# Fitting a nanobody to a cohesin domain-containing protein

This site on a cohesin domain-containing protein poses a mixed chemical problem. Its strands and loops set hydrophobic side chains beside polar and charged groups, and a binder must compensate for any hydrogen bonds to water that it breaks.

Target: MAIRKRKESADLTVNPGSDVILNITIGNAQIGASVVRFDKDPAALSKGEIRNLRLGTAADLKGKTLKVTTNVLDTNSLTNGIVVTYAISACNPSVLLYQDEVKTDGDIMSFLLDFNFK

Starting nanobody: EVQLVESGGGVVQPGGSLRLSCAASGFTDTTSTMYWYRQAAGIERELIASIKSDGSTKYVDSVKGRFTISRDNSENTMYLQMNSLRAEDTGLYYCAKWPRGIRVPVPGPGYGFYVWGQGTLVTVSS

Modelled complex:
Amino acid sequence: MAIRKRKESADLTVNPGSDVILNITIGNAQIGASVVRFDKDPAALSKGEIRNLRLGTAADLKGKTLKVTTNVLDTNSLTNGIVVTYAISACNPSVLLYQDEVKTDGDIMSFLLDFNFK
Amino acid sequence: EVQLVESGGGVVQPGGSLRLSCAASGFTDTTSTMYWYRQAAGIERELIASIKSDGSTKYVDSVKGRFTISRDNSENTMYLQMNSLRAEDTGLYYCAKWPRGIRVPVPGPGYGFYVWGQGTLVTVSS
């Protein structure tokens, strides 16, 4: 089992007056989980399957970085394509897509993401 | 700009052979898996074969033993050797890559995107 790591960063503008909600969807019938934490907090905000996770308001988030690690196990026999969608309500952009591939069935794709709120 | 260009399609009798080519250009990542799809009239595109940068291959059962996918990483080109062609192999043949990166617009939650060529037509008729 090998692990492919990919680091990415994105800047997000938060619309005033709305709660920011994170949803993470792992595609291609793959199995995966995420760890979500604010950069300066020692404890994870959430782990595992990320659905309807409230991150805060524009005032709460301005100037903060959210670190998201998503690990995906390649279990699809016909393709090694990995895709993860990050839906982040009340933000611009409000959807981020990361796709990549692993070399061998059973390898792990790890996306290490920084979301910077502006 | 990223581009895939297929060539080598044509008209052939049942039992005949054709060799398709797919030339890739403009990709910064030359190691991603390349795919052949085909589309017959009135049918959705179907995956028929894939090849990784290390040369390992997968095929759907309907083409196994008749089609051979290969790639030349130095030329950034993929090939499909099609032998023992049948009328049901008639269709438009596309190559595709699953690129690393983000594209806008996003196709929907959990869906990725391929880069597609324009296709090359294969007609198998007596």

All structures and outcomes here are predicted rather than measured. Numbering is sequential along each chain, not by an antibody scheme. Substitutions are made in the running best, initially the starting nanobody, which has no reliable placement on the target.

## Candidate 1: R100->K and F113->S

Neither of these CDR3 residues has assignable contacts yet. The predicted interface is about as good as that of the running best, so neither substitution is kept. The backbone of S113 hydrogen-bonds to target Q99, while K100 finds no lasting partner.

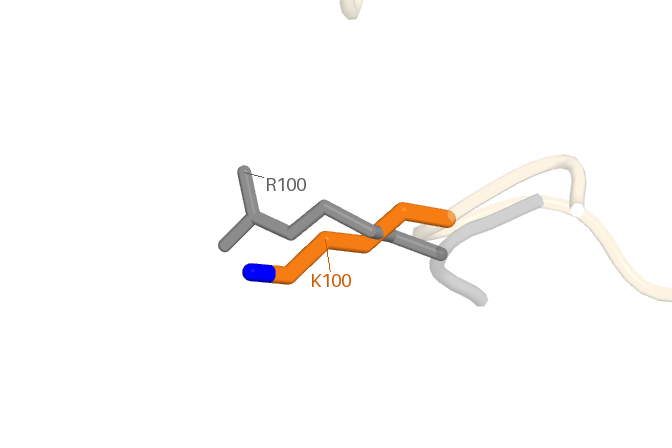
R100->K, with the old binder overlaid on the new pose and no target residue near enough to draw; close-ups show old side chains gray, new ones orange and target residues blue. Throughout, dashed lines are the polar contacts of just the one model drawn; the description keeps to bonds found in a majority of the models.

## Candidate 2: G108->W

G108, in CDR3, likewise has no defined contacts. Affinity is estimated to be higher, and this becomes the running best. W108 makes no steady target contact, so its effect may be indirect, perhaps through restricting the loop's shape.

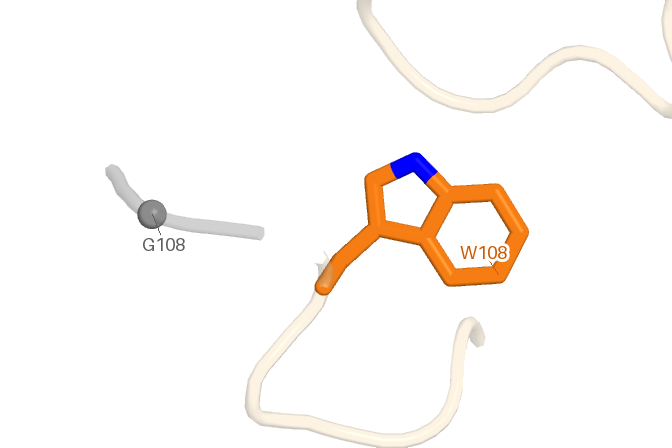
G108->W, with the old binder overlaid on the new pose and no target residue within drawing range.

## Candidate 3: G101->N and V106->I

In CDR3, G101 hydrogen-bonds through its backbone to target Q99 and D100, and V106 rests against target V95 and L97. The modeled complex is destabilized, and both substitutions are dropped. The old contacts survive, N101 adds a hydrogen bond to target R4, and I106 pairs backbones with target V95, so the contacts do not explain the loss.

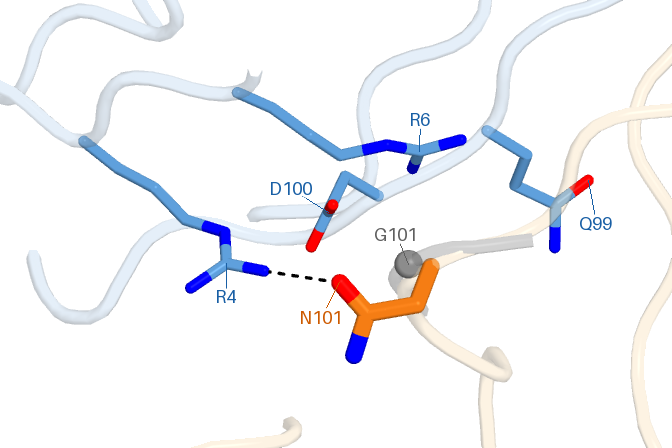
G101->N beside target R4, R6, Q99 and D100.

## Candidate 4: R100->S, Y111->L and F113->I

In CDR3, R100 forms a salt bridge with target D100 and touches target E101, but lies near the target's positive R4. Y111 has no steady partner, while F113 contacts target L97 and Q99. Together, the substitutions are predicted to favor binding, and all carry forward.

S100 touches target D100, L111 grazes target N28 and V83, and I113 retains a backbone hydrogen bond to target Q99. Relief of charge repulsion may outweigh the lost salt bridge, though no substitution is isolated.

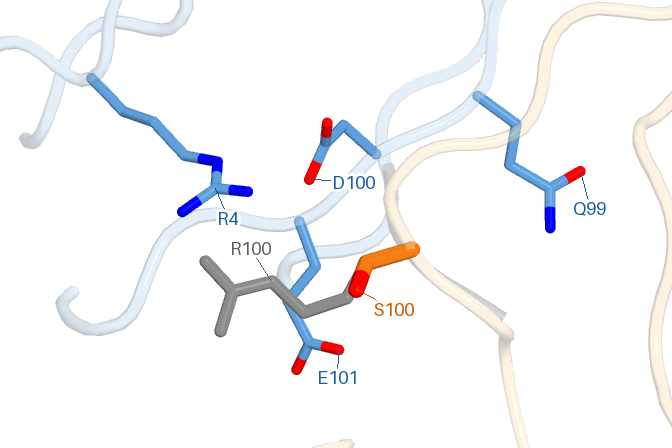
R100->S beside target R4, Q99, D100 and E101.

## Candidate 5: K52->R, K58->L and S100->H

Both CDR2 lysines form salt bridges with target D105, and S100 touches target D100. If tested, this candidate should fall far behind the running best, so it is discarded. The model no longer places the binder reliably. Leucine cannot form a salt bridge, and the larger arginine or histidine may fit poorly, but these effects cannot be separated.

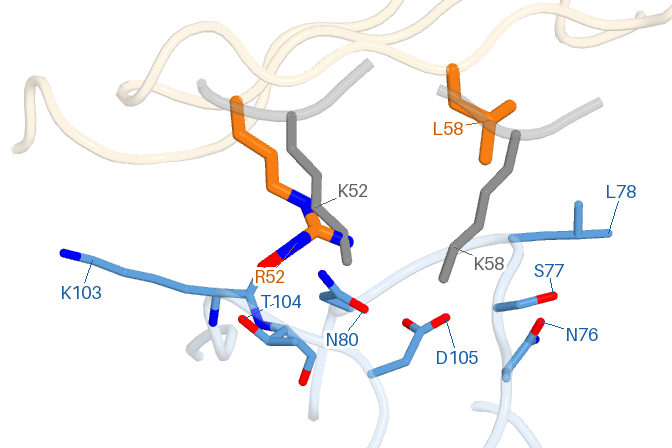
K52->R and K58->L near target S77, N80, K103 and D105.

## Candidate 6: W98->L and I113->L

In CDR3, W98 lies against target G81, V83 and Q99 and hydrogen-bonds to the backbone of target D100. I113's backbone bonds to target Q99. The predicted interface is much worse, and the running best stands. No dependable pose emerges, plausibly because leucine lacks tryptophan's broad ring and hydrogen-bond donor, although I113->L may contribute.

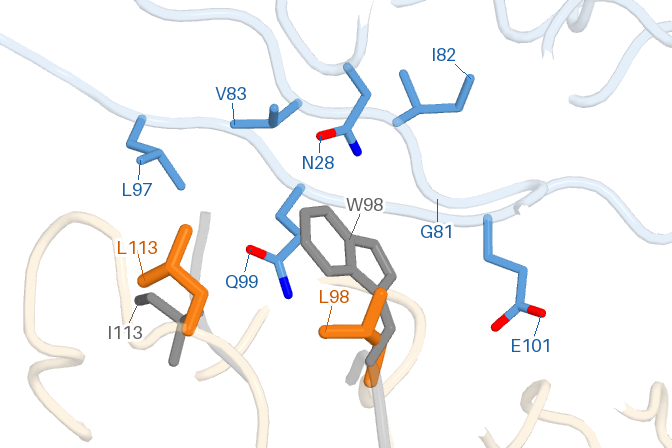
W98->L and I113->L, overlaid on the earlier pose, near target G81, V83, L97 and Q99.

## Candidate 7: T33->S

T33, in CDR1, hydrogen-bonds to target E101 through both side chain and backbone. Estimated affinity is far lower, so threonine stays. S33 keeps both bonds and adds contact with target N80, leaving the drop unexplained by contacts. Threonine's methyl group might help hold the local shape.

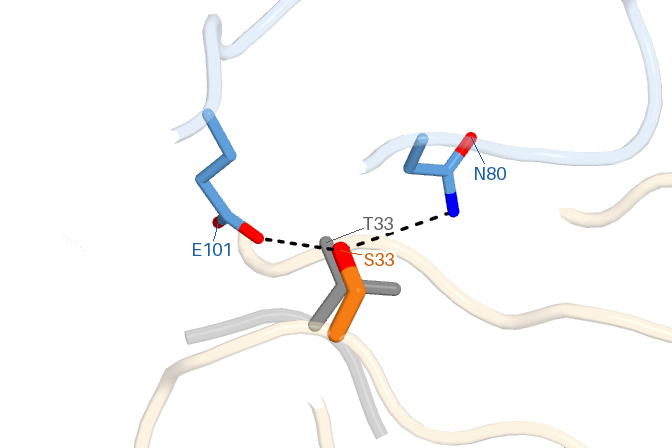
T33->S beside target N80 and E101.

## Candidate 8: D29->Q and S50->V

D29, in CDR1, has no steady partner, while S50, in CDR2, hydrogen-bonds to the backbone of target L78. The modeled complex is greatly stabilized, making this the running best.

V50 now packs against target L78, a hydrophobic match that may repay the lost hydrogen bond. Q29 still lacks a partner, but removing a charge could also matter. Elsewhere, binder K52, W98 and I113 gain contacts with target S77, N28 and L97, respectively. Binder T33 loses its bonds to target E101, and binder K58 its salt bridge.

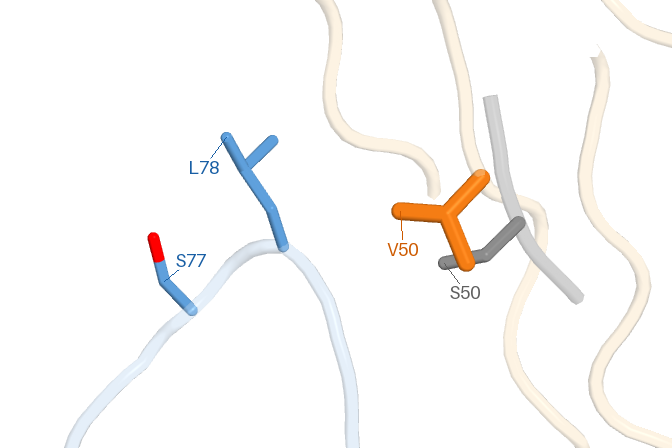
S50->V beside target S77 and L78.

## Candidate 9: Y59->L and W98->L

Y59, in CDR2, only brushes target L78, whereas W98 spans target N28, G81, I82, V83 and Q99. The pair is predicted to strongly disfavor binding and is dropped. L59 has no stable contact, and L98 reaches only target G81 and Q99, without the hydrogen bond to target D100. Losing tryptophan's coverage seems the likelier cause.

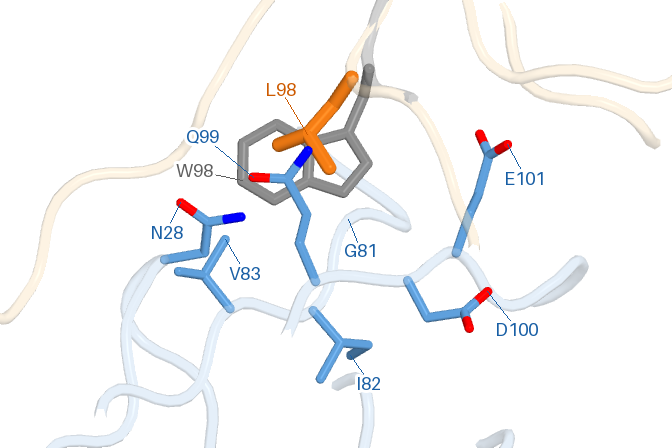
W98->L among target N28, G81, I82, V83, Q99 and D100.

## Candidate 10: I102->Y and L111->S

In CDR3, I102 touches target Q99 and makes backbone hydrogen bonds to it and to target R6. L111 skims target V83 and L97. This candidate is expected to finish far behind the running best and is not kept. Y102 lies against target L96 and Y98 without those hydrogen bonds, while S111 remains peripheral. The bulky ring may pull the backbone out of alignment, though its effect is not isolated.

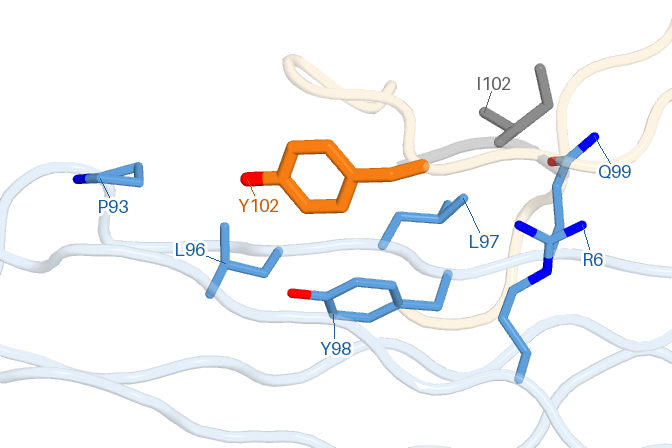
I102->Y near target R6, L96, Y98 and Q99.

## Candidate 11: K52->D and P105->L

K52 contacts target S77 and N80 and forms a salt bridge with target D105. The binder's P105, in CDR3, nestles against target P93 and L96. The predicted interface is far poorer, and neither substitution is retained. The binder's placement becomes uncertain. Aspartate would probably repel target D105, but losing the proline could also be responsible.

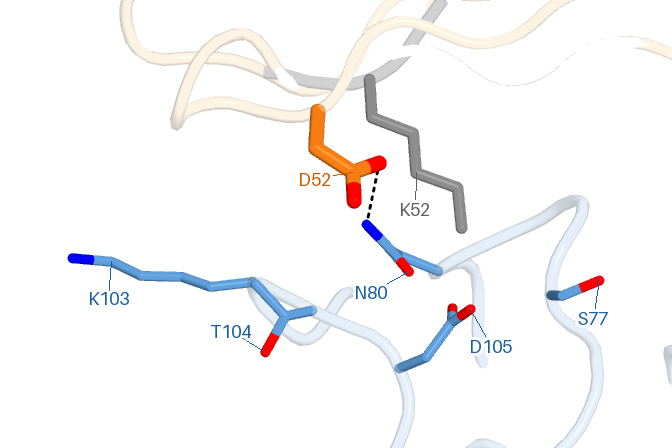
K52->D near target S77, N80, K103 and D105.

## Candidate 12: V104->I

V104, in CDR3, pairs backbones with target L97 and packs against it. Affinity is estimated to be lower, so valine stays. I104 preserves both interactions, but binder I113 loses contact with target L97 even as contacts appear elsewhere. The extra carbon may crowd this patch.

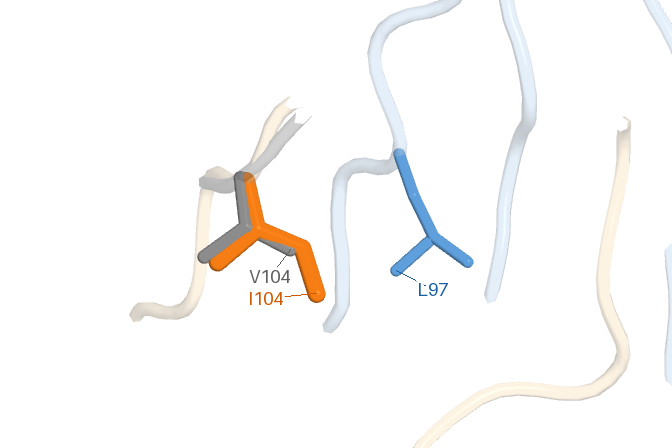
V104->I beside target L97.

## Candidate 13: R103->F

R103, in CDR3, lies along target Y98 and hydrogen-bonds to the backbone of target S9. The modeled complex is severely destabilized, and arginine is retained. No reliable pose remains. The position probably suits a long, flexible side chain with a polar tip, which phenylalanine cannot supply.

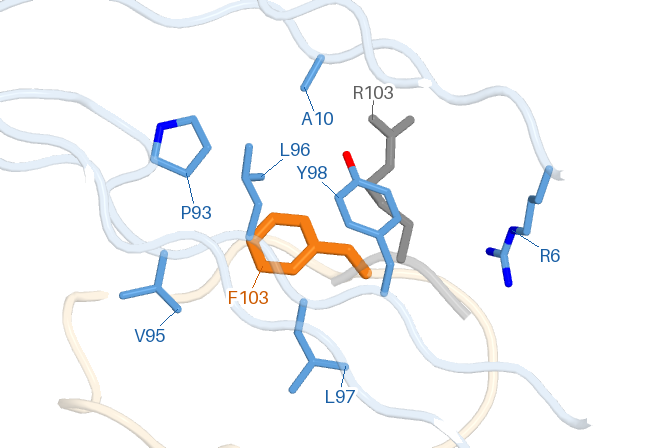
R103->F near target R6, A10, L96 and Y98.

## Candidate 14: K52->R, W98->Q and R103->Y

K52 pairs with target D105, W98 covers the patch around target V83, and R103 links target S9 and Y98. These substitutions are predicted to weigh heavily against binding, and none carries forward. The model cannot settle on a pose. With three well-connected residues changed together, any could account for the loss.

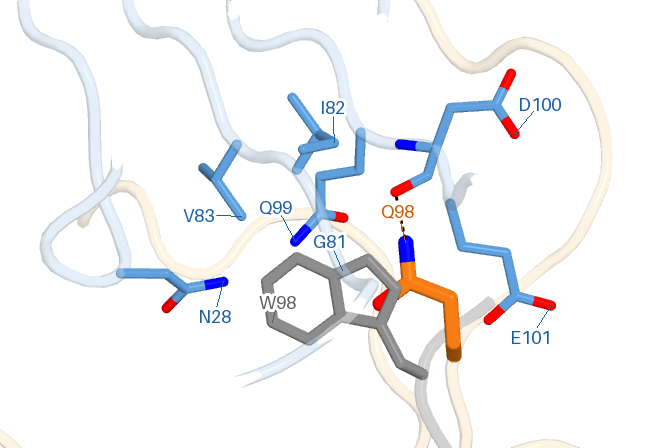
W98->Q among target N28, G81, I82, V83, Q99 and D100.

## Candidate 15: G101->E

G101's backbone hydrogen-bonds to target Q99 and D100. The variant is expected to trail the running best by a wide margin, so glycine stays. The pose shifts, E101 has no steady partner, and binder I113 leaves target L97. Repulsion from target D100 may contribute, but neutral asparagine also appears in a less favored candidate, suggesting that having no side chain suits this position.

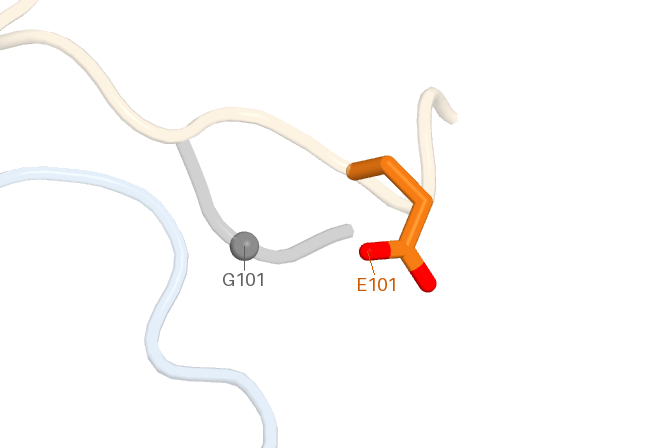
G101->E, with the old binder overlaid on the new pose and no target residue close enough to show.

## Candidate 16: P105->L

Binder P105 sits against target P93 and L96. The predicted interface is much worse than that of the running best, and proline stays. The binder again lacks a dependable placement. Since leucine is also hydrophobic, proline's compact, rigid ring probably matters. This substitution alone could explain candidate 11, leaving the cost of K52->D unknown.

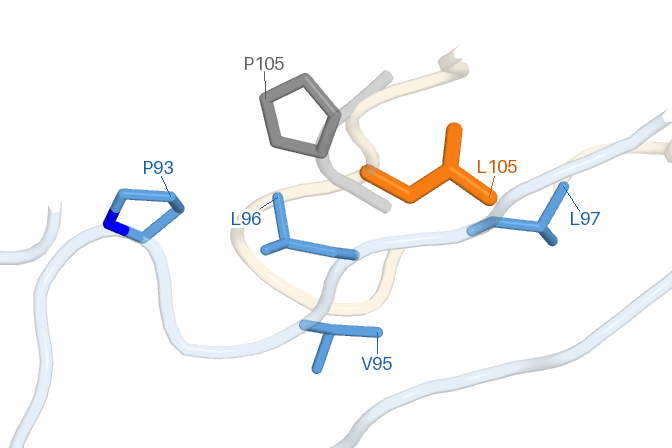
P105->L beside target P93, V95, L96 and L97.

## What the predictions favor

Candidate 8 is the overall best, predicted to bind far better than the start. It carries D29->Q, S50->V, R100->S, G108->W, Y111->L and F113->I.

Final nanobody: EVQLVESGGGVVQPGGSLRLSCAASGFTQTTSTMYWYRQAAGIERELIAVIKSDGSTKYVDSVKGRFTISRDNSENTMYLQMNSLRAEDTGLYYCAKWPSGIRVPVPWPGLGIYVWGQGTLVTVSS

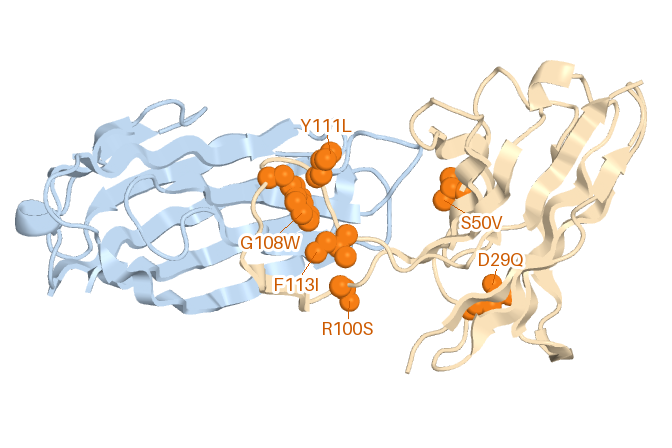
The final complex, with the target pale blue, the binder pale orange and side chains that differ from the start as orange spheres.

The predictions favor a CDR3 that runs alongside a target strand. Binder G101 and I102 pair backbones with target Q99, binder V104 with target L97, and binder V106 with target V95. Along the binder's loop, they prefer a broad tryptophan at 98, glycine at 101, branched aliphatic residues at 102, 104 and 106, arginine at 103 and proline at 105. Tryptophan at 108 helps without steady contact.

Facing the target's loops, the favored design uses binder Y35 to hydrogen-bond to target T79, hydrophobic binder L47 and V50 to cover target L78, and positive binder K52 to meet target D105. The evidence for binder positions 50, 52, 98, 100, 102 and 106 comes from combined substitutions and is less certain.

The predictions argue against trimming binder T33, enlarging G101 or V104, or giving up R103's polar tip or P105's ring. More tentatively, they favor a small neutral residue at binder position 100 over a positive charge near target R4.